# A nanobody against Natrialba cytidine deaminase

A proline just inside the N-terminus of the target, cytidine deaminase from Natrialba, offered a small nonpolar ring in a site rich in acidic side chains.

Target sequence: MTDPNDDLLEAAREIQSAAHVPYSEYRVGAAIETESGEVFVGCNIENANFSNSLHAEEVAIAEAVKNGHREFVRIAVSSGRRDGVTPCGMCRQTLSEFCKPDLEVICDEGESEEPSVYTLGELLPDTISQETLE

Starting nanobody sequence: EVQLAESGGGLVEPGGSLRLSCAASGRAANALRKGWGRQAPGKQRELVATIALFGRAEYVDSVKGRFTISRDNAKNTVYLQMNSLKPEDTAVYYCNAIQYGRGGEEYLSWGQGTQVTVSS

Folding the sequences together gives this model.
Amino acid sequence: MTDPNDDLLEAAREIQSAAHVPYSEYRVGAAIETESGEVFVGCNIENANFSNSLHAEEVAIAEAVKNGHREFVRIAVSSGRRDGVTPCGMCRQTLSEFCKPDLEVICDEGESEEPSVYTLGELLPDTISQETLE
Amino acid sequence: EVQLAESGGGLVEPGGSLRLSCAASGRAANALRKGWGRQAPGKQRELVATIALFGRAEYVDSVKGRFTISRDNAKNTVYLQMNSLKPEDTAVYYCNAIQYGRGGEEYLSWGQGTQVTVSS
Repeated sequence: MTDPNDDLLEAAREIQSAAHVPYSEYRVGAAIETESGEVFVGCNIENANFSNSLHAEEVAIAEAVKNGHREFVRIAVSSGRRDGVTPCGMCRQTLSEFCKPDLEVICDEGESEEPSVYTLGELLPDTISQETLE
Repeated sequence: EVQLAESGGGLVEPGGSLRLSCAASGRAANALRKGWGRQAPGKQRELVATIALFGRAEYVDSVKGRFTISRDNAKNTVYLQMNSLKPEDTAVYYCNAIQYGRGGEEYLSWGQGTQVTVSS
């Protein structure tokens, strides 16, 4: 019996190794699952100008969007540190562009701990969205 | 439409080896977990091996140590290396993709199958 959250979180953990992090050495991985059951992964890409760095979550959703996907059911996020990583404010806003408030956000708490599971709506109660702009 | 296309089956002597291949396309190509099942004559289909996106494999006890599942994500291909084959491994072998619905329910997509026959 396989828990989909466990498999998705494993993918997020594994993709960390591909991160480009010469400045911080702080690796982050993300895996996003589409409504059709396809999975896309991303890792962070640091820039000497940190405000221009690409976040793992954004890389994952960009790959999915590039491949024609617009509907998502869950995303997992993991870092090499055990500080309880969640998507940053900018990543949450990017996710809200494509994802409904019920998107499951699975956050790695470490190998020996249960992951924290939120909805996107819990993480971004006052989001700027297509609905808000209309 | 999901497309899973198996190949590599055949007739082999006991103790022999075969390598099965499965080409995945459509939504099966990027499935989080893929695997192999088999159906012997008069029996229900059973899962044999599964493999996660980055290679973590699980096997049923009857094939542990003899079968090895692997995947090449760049080619959307899953392999089953079968060694030390026994007559009881005779079955139609099916590739699968394991996917999950919005509520987390598991469902499997299957290919058409490839026959493996182990006999002298």

Every structure and outcome here was computed by prediction, and none was confirmed by experiment. Numbering runs sequentially along each chain and follows no antibody scheme.

That proline, target P4, lay against Y100 in the binder's CDR3 loop. Binder CDR1 paired its backbone with the target strand at V39, while F54 in CDR2 rested on helix residues A11, E14 and I15 of the target. Each mutant was built from, and compared with, the current lead, initially this starting design.

## The target's first helix and neighbouring strands

The first mutant changed L to T at position 32 in CDR1 and Y to F at position 107 in CDR3, and the modelled interface deteriorated. Binder L32 had nestled against target D7, L8 and V39, whereas Y107 only grazed target S36. Polar threonine may have suited that partly hydrophobic patch poorly, but the mutant could not be placed reliably.

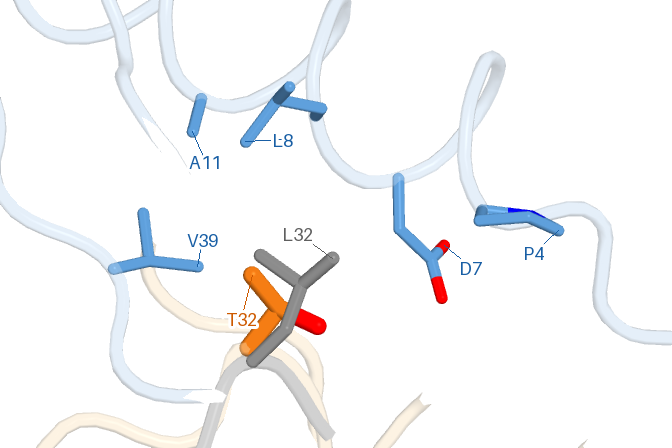
L to T at position 32 is shown near target D7, L8 and V39, with the old side chain gray, the new one orange and target residues blue. Each close-up shows one of several predicted models, with close polar atoms joined by dashes; only those that persist from model to model count as bonds in the text.

With Y to F at position 100 and R to Y at position 102, both in CDR3, the modelled interface deteriorated sharply. Binder Y100 had covered target P4. Binder R102 had formed salt bridges with target E35 and D102, leaned on V73 and hydrogen-bonded through its backbone to R74. Tyrosine cannot supply that positive charge, a plausible cause, although no dependable pose emerged.

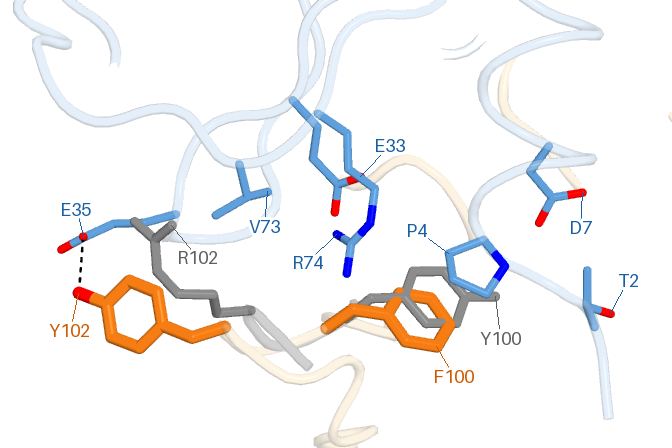
Y to F at position 100 and R to Y at position 102 appear with target P4, E35, V73 and R74.

Replacing R with Q at position 27 in CDR1, alongside Y to S at position 100, also made the modelled interface deteriorate greatly. The original residues had touched target S36 and P4, respectively. Aromatic rings stack well on proline and serine offers little surface, but the new contacts were too uncertain to test that explanation.

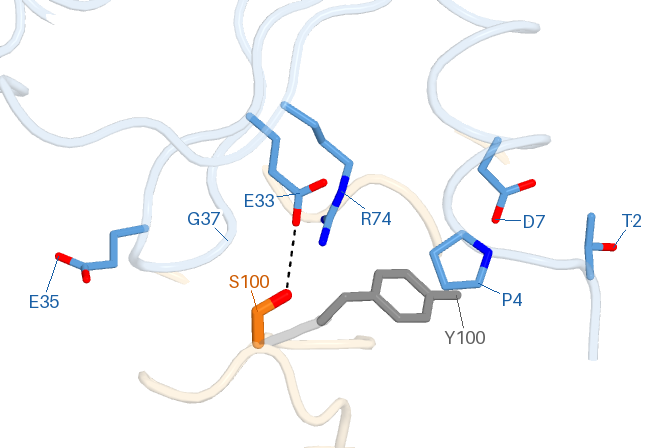
Y to S at position 100 is drawn among target P4, D7, E33 and R74.

The next mutant combined L to Y at position 32 with E to L at position 106 in CDR3, and the modelled interface deteriorated severely. Binder E106 had no consistent partner, so suspicion fell on fitting a bulky ring against target D7, L8 and V39. Without a trustworthy pose, crowding remained an inference.

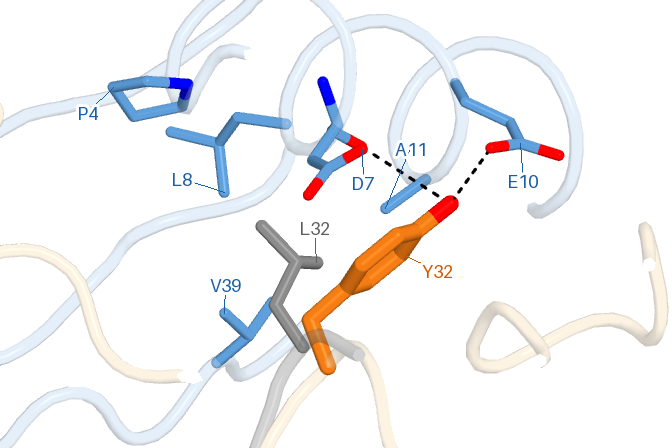
L to Y at position 32 appears beside target D7, L8, A11 and V39.

## The acidic edges of the site

After G to D at position 26 in CDR1 and G to K at position 104 in CDR3, the modelled interface improved. Position 26 merely brushed target E38 before and after. Where glycine had offered almost nothing, binder K104 formed salt bridges with target D3 and E104 and lay along P4. Lysine's hydrocarbon stem and charged tip probably suited this mixed surface, though binder Q99 lost its hydrogen bond to the backbone of target S36. Both replacements entered the current lead.

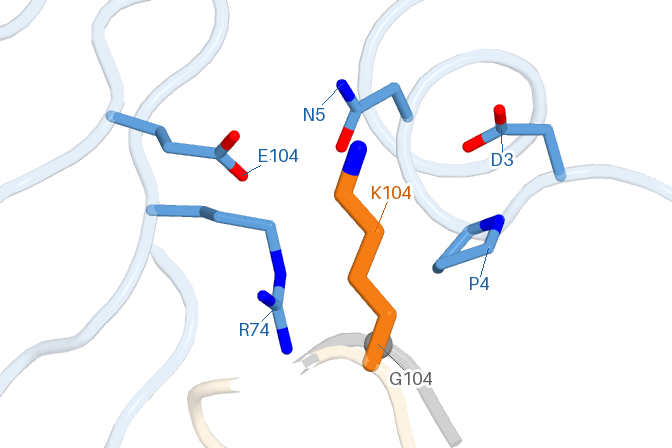
G to K at position 104 is shown with target D3, P4 and E104.

N to R at position 30 in CDR1 came with A to L at position 52 in CDR2, and the modelled interface improved again. Binder R30 kept the backbone pairing with target V39 and contact with E38, trading a hydrogen bond to E38 for packing against F40 and a salt bridge with E63. Binder L52 settled against target D7 and E10, which alanine had scarcely reached. Extra reach at either position could have helped, and both replacements were carried forward.

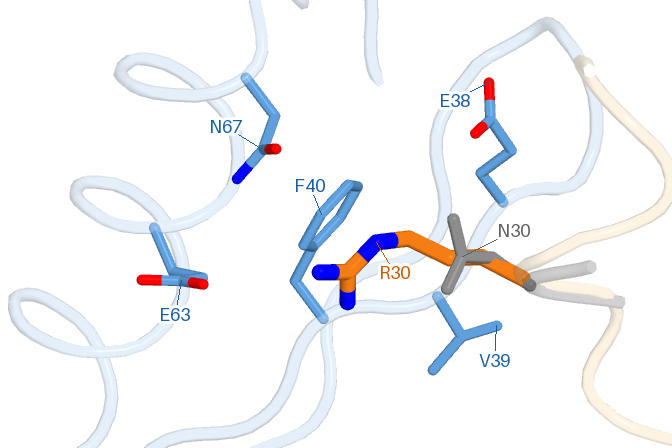
N to R at position 30 is drawn with target E38, V39, F40 and E63.

## Around target P4, D7 and E10

A mutant carrying L to I at position 52 and Y to R at position 100 made the modelled interface deteriorate markedly. Binder I52 kept leucine's partners. Binder R100 still touched target P4 and gained a salt bridge with E33 and hydrogen bonds to N5 and G37, but pressed against the positively charged target R74. Meanwhile, binder Q99 lost a hydrogen bond to target G37, and binder K104 left P4. Repulsion and disturbed neighbours apparently outweighed the new bonds.

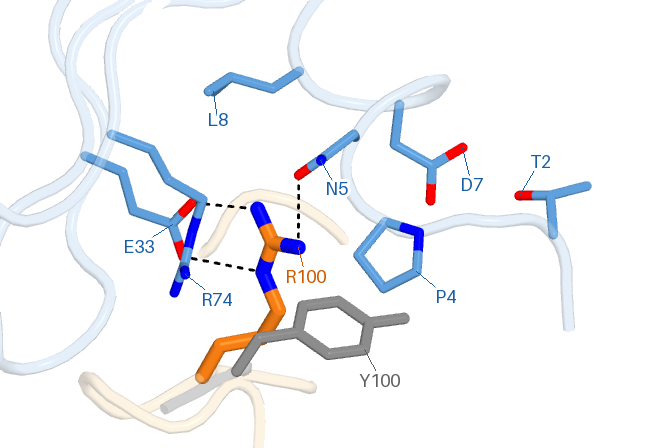
Y to R at position 100 appears among target P4, N5, E33 and R74.

When R to V at position 33 in CDR1 accompanied R to N at position 56 in CDR2, the modelled interface deteriorated steeply. The arginines had formed salt bridges with target D7 and E10, respectively, and R33 had also hydrogen-bonded to target T2. Neutral replacements presumably left the acidic helix poorly complemented, though the mutant's placement was uncertain.

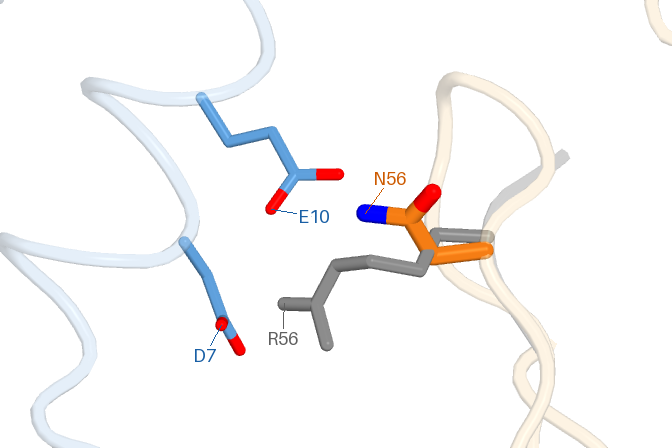
R to N at position 56 is shown by target D7 and E10, with the mutant laid onto the earlier design's pose.

## Along the target strand from G37 to F40

R to H at position 30, with I to R at position 98 in CDR3, left the modelled interface essentially unchanged. Binder H30 retained the contacts with target E38, V39 and F40 but lost the E63 salt bridge, suggesting that the bridge was dispensable. Binder R27 gained contact with E38, and position 98 had no stable partner in either form. The current lead stayed.

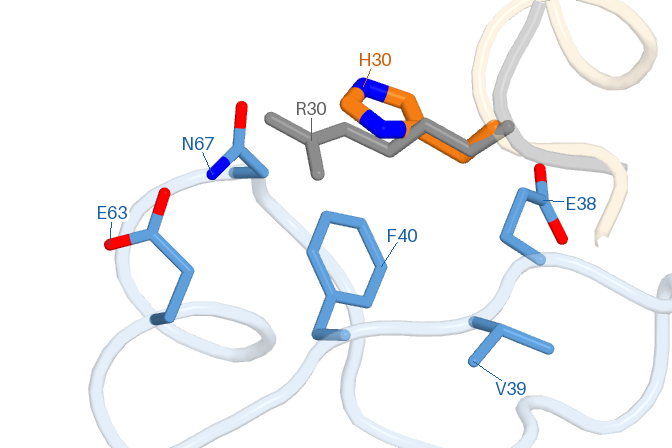
R to H at position 30 is drawn beside target E38, F40 and E63.

With R to N at position 30 and K to R at position 104, the modelled interface deteriorated. Binder N30 lost the bridge to target E63 but held the strand and hydrogen-bonded to E38. Binder R104 kept the bridge to target E104, yet left P4 and approached the like charge of target R74, to which binder R102 lost its backbone hydrogen bond. Since histidine had managed without E63, position 104 seemed the likelier cause.

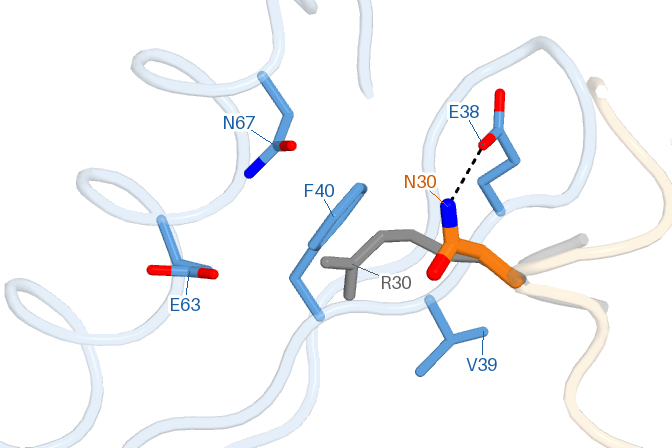
R to N at position 30 appears with target E38, V39, F40 and E63.

The following mutant paired L to A at position 32 with Q to H at position 99 in CDR3, and the modelled interface improved. Binder A32 only skimmed the target, while H99 stayed against target G37 without glutamine's hydrogen bonds to the S36 and G37 backbone. Those losses did not explain the gain. The loops may have settled differently, since binder Y100 gained a hydrogen bond to target D7 and binder R27 gained packing against target E38. This mutant became the current lead.

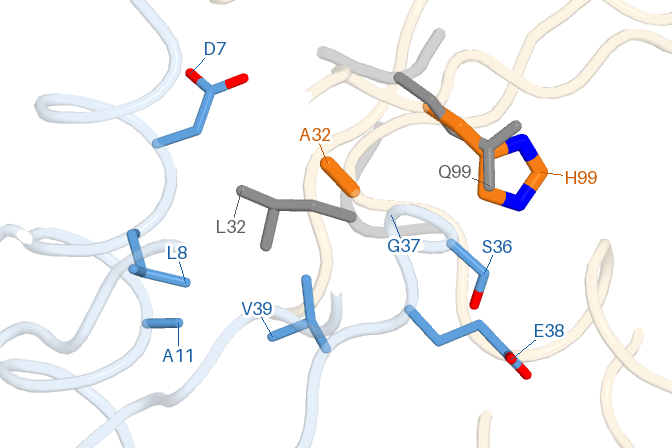
L to A at position 32 and Q to H at position 99 are shown with target D7, S36, G37 and V39.

## CDR3 and the flanking arginines

H to T at position 99 together with K to S at position 104 made the modelled interface deteriorate substantially. Binder T99 still met target G37, but S104 lost the salt bridge to target E104 and most contact with P4. Binder R102 also lost its backbone bond to target R74. Serine was probably too short, besides being uncharged.

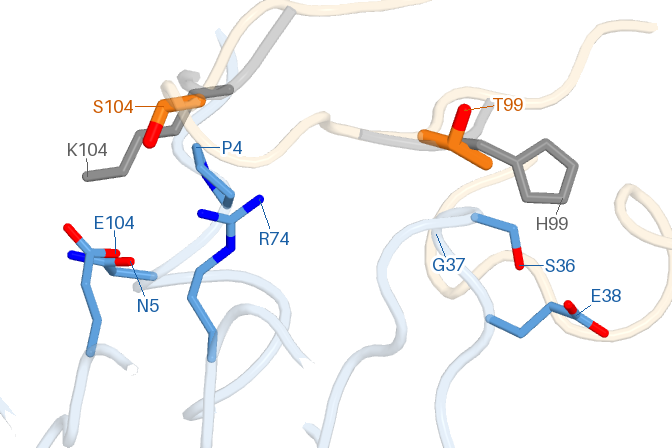
H to T at position 99 and K to S at position 104 appear with target P4, G37, R74 and E104.

Following R to K at position 33 and K to F at position 104, the modelled interface deteriorated. Binder K33 preserved the bridge to target D7 and added a hydrogen bond to T2. Binder F104 spread over target D3, P4 and N5 but could not pair with E104, suggesting that packing did not make up for charge.

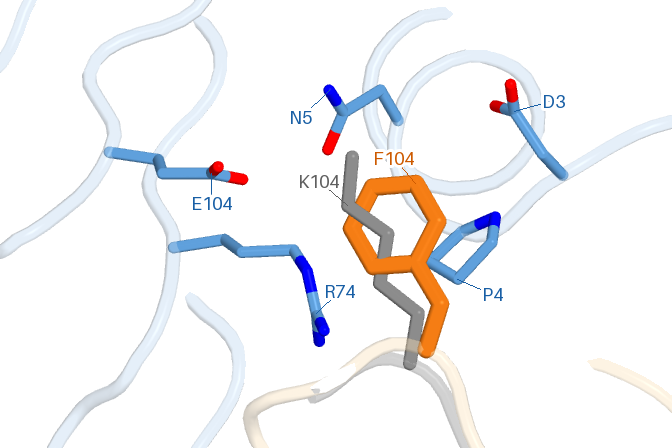
K to F at position 104 is drawn near target D3, P4, N5 and E104.

Another mutant joined R to G at position 27 with Y to F at position 100, and the modelled interface deteriorated. Glycine gave up the hydrogen bond to the target S36 backbone and most contact with S36 and E38. Binder F100 touched target T2 and P4 but lacked the hydroxyl that had bonded to D7, and binder H99 slipped off target G37. Either replacement could have been responsible.

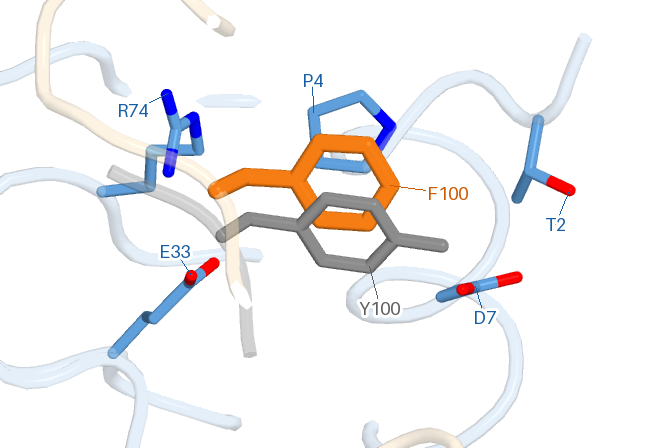
Y to F at position 100 is shown beside target T2, P4 and D7.

Under Y to I at position 100 and R to S at position 102, the modelled interface deteriorated heavily. These replacements removed both the side chain that met target P4 and D7 and the charge that paired with target E35 and D102. The prediction settled on no credible arrangement.

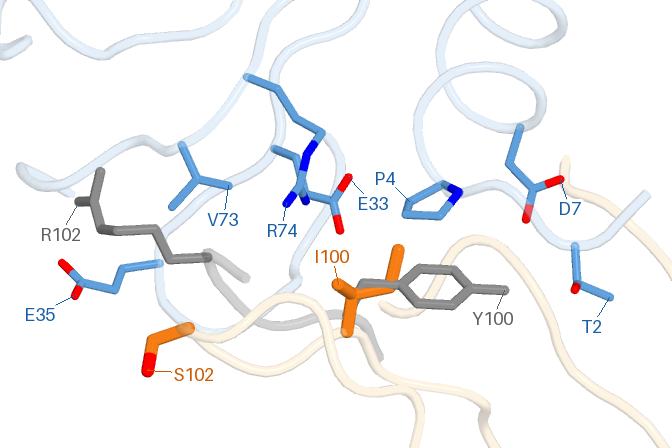
Y to I at position 100 and R to S at position 102 are laid onto the earlier design's pose near target P4, D7, E35 and R74.

Combining R to Y at position 102 with K to S at position 104 caused the modelled interface to deteriorate sharply. Binder Y102 rested against target E35 and V73, and S104 against P4, but the salt bridges from both positions vanished, as did the backbone bond to target R74. Neutral contact again seemed a poor substitute for charge pairing.

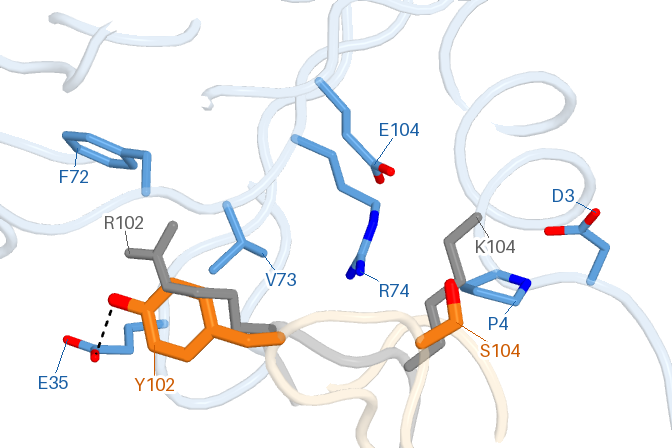
R to Y at position 102 and K to S at position 104 appear with target P4, E35, V73 and E104.

With R to G at position 27 and R to K at position 56, the modelled interface deteriorated. Binder G27 lost target S36 and hardly reached E38. Binder K56 still touched target E10 but formed no salt bridge, perhaps because lysine lacks arginine's reach and broad charged group. The two effects could not be separated.

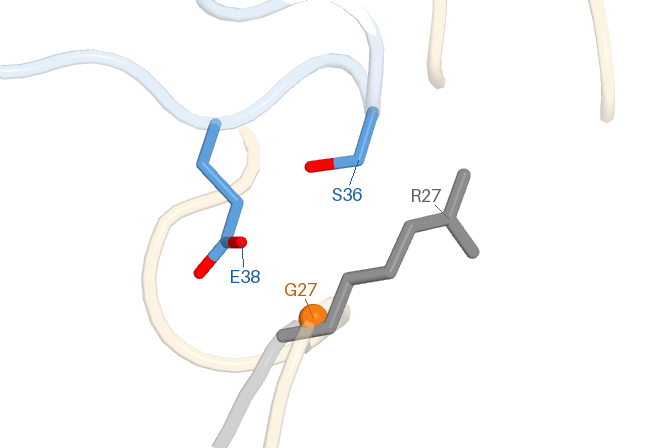
R to G at position 27 is drawn with target S36 and E38.

## The whole interface

The best design, whose modelled interface improved greatly over the start, carried G to D at position 26, N to R at 30, L to A at 32, A to L at 52, Q to H at 99 and G to K at 104.

Final sequence: EVQLAESGGGLVEPGGSLRLSCAASDRAARAARKGWGRQAPGKQRELVATILLFGRAEYVDSVKGRFTISRDNAKNTVYLQMNSLKPEDTAVYYCNAIHYGRGKEEYLSWGQGTQVTVSS

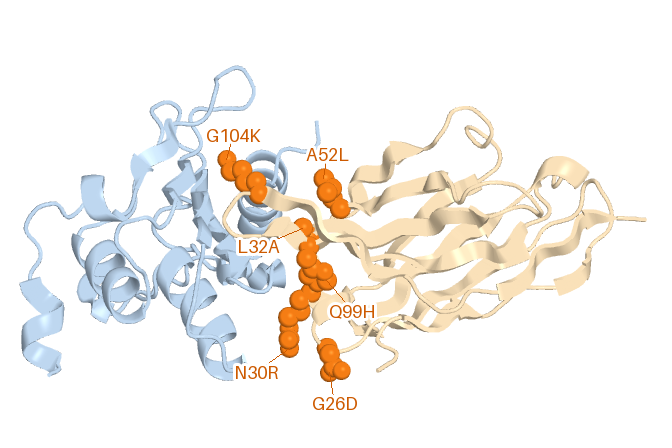
The final complex shows the target in pale blue and the binder in pale orange, with side chains that differ from the start as orange spheres.

In the final model, binder R30 formed its salt bridge with target E38 instead of E63 and hydrogen-bonded to N67. Because replacements always came in pairs, preferences at single positions remained inferences.

The predictions favored positive binder side chains facing the target's acids: R102 toward E35 and D102, K104 toward E104, R56 toward E10, and R33 toward D7. They also favored binder Y100, with its ring on target P4 and its hydroxyl at D7. Along the target strand and adjoining loop, they favored binder R27, arginine or histidine at 30, and A32 together with H99, while nonpolar L52 and the unvaried F54 covered the target helix. They disfavored stripping those charges, replacing Y100, shrinking position 27, putting threonine or tyrosine at 32, and bringing another arginine close to target R74.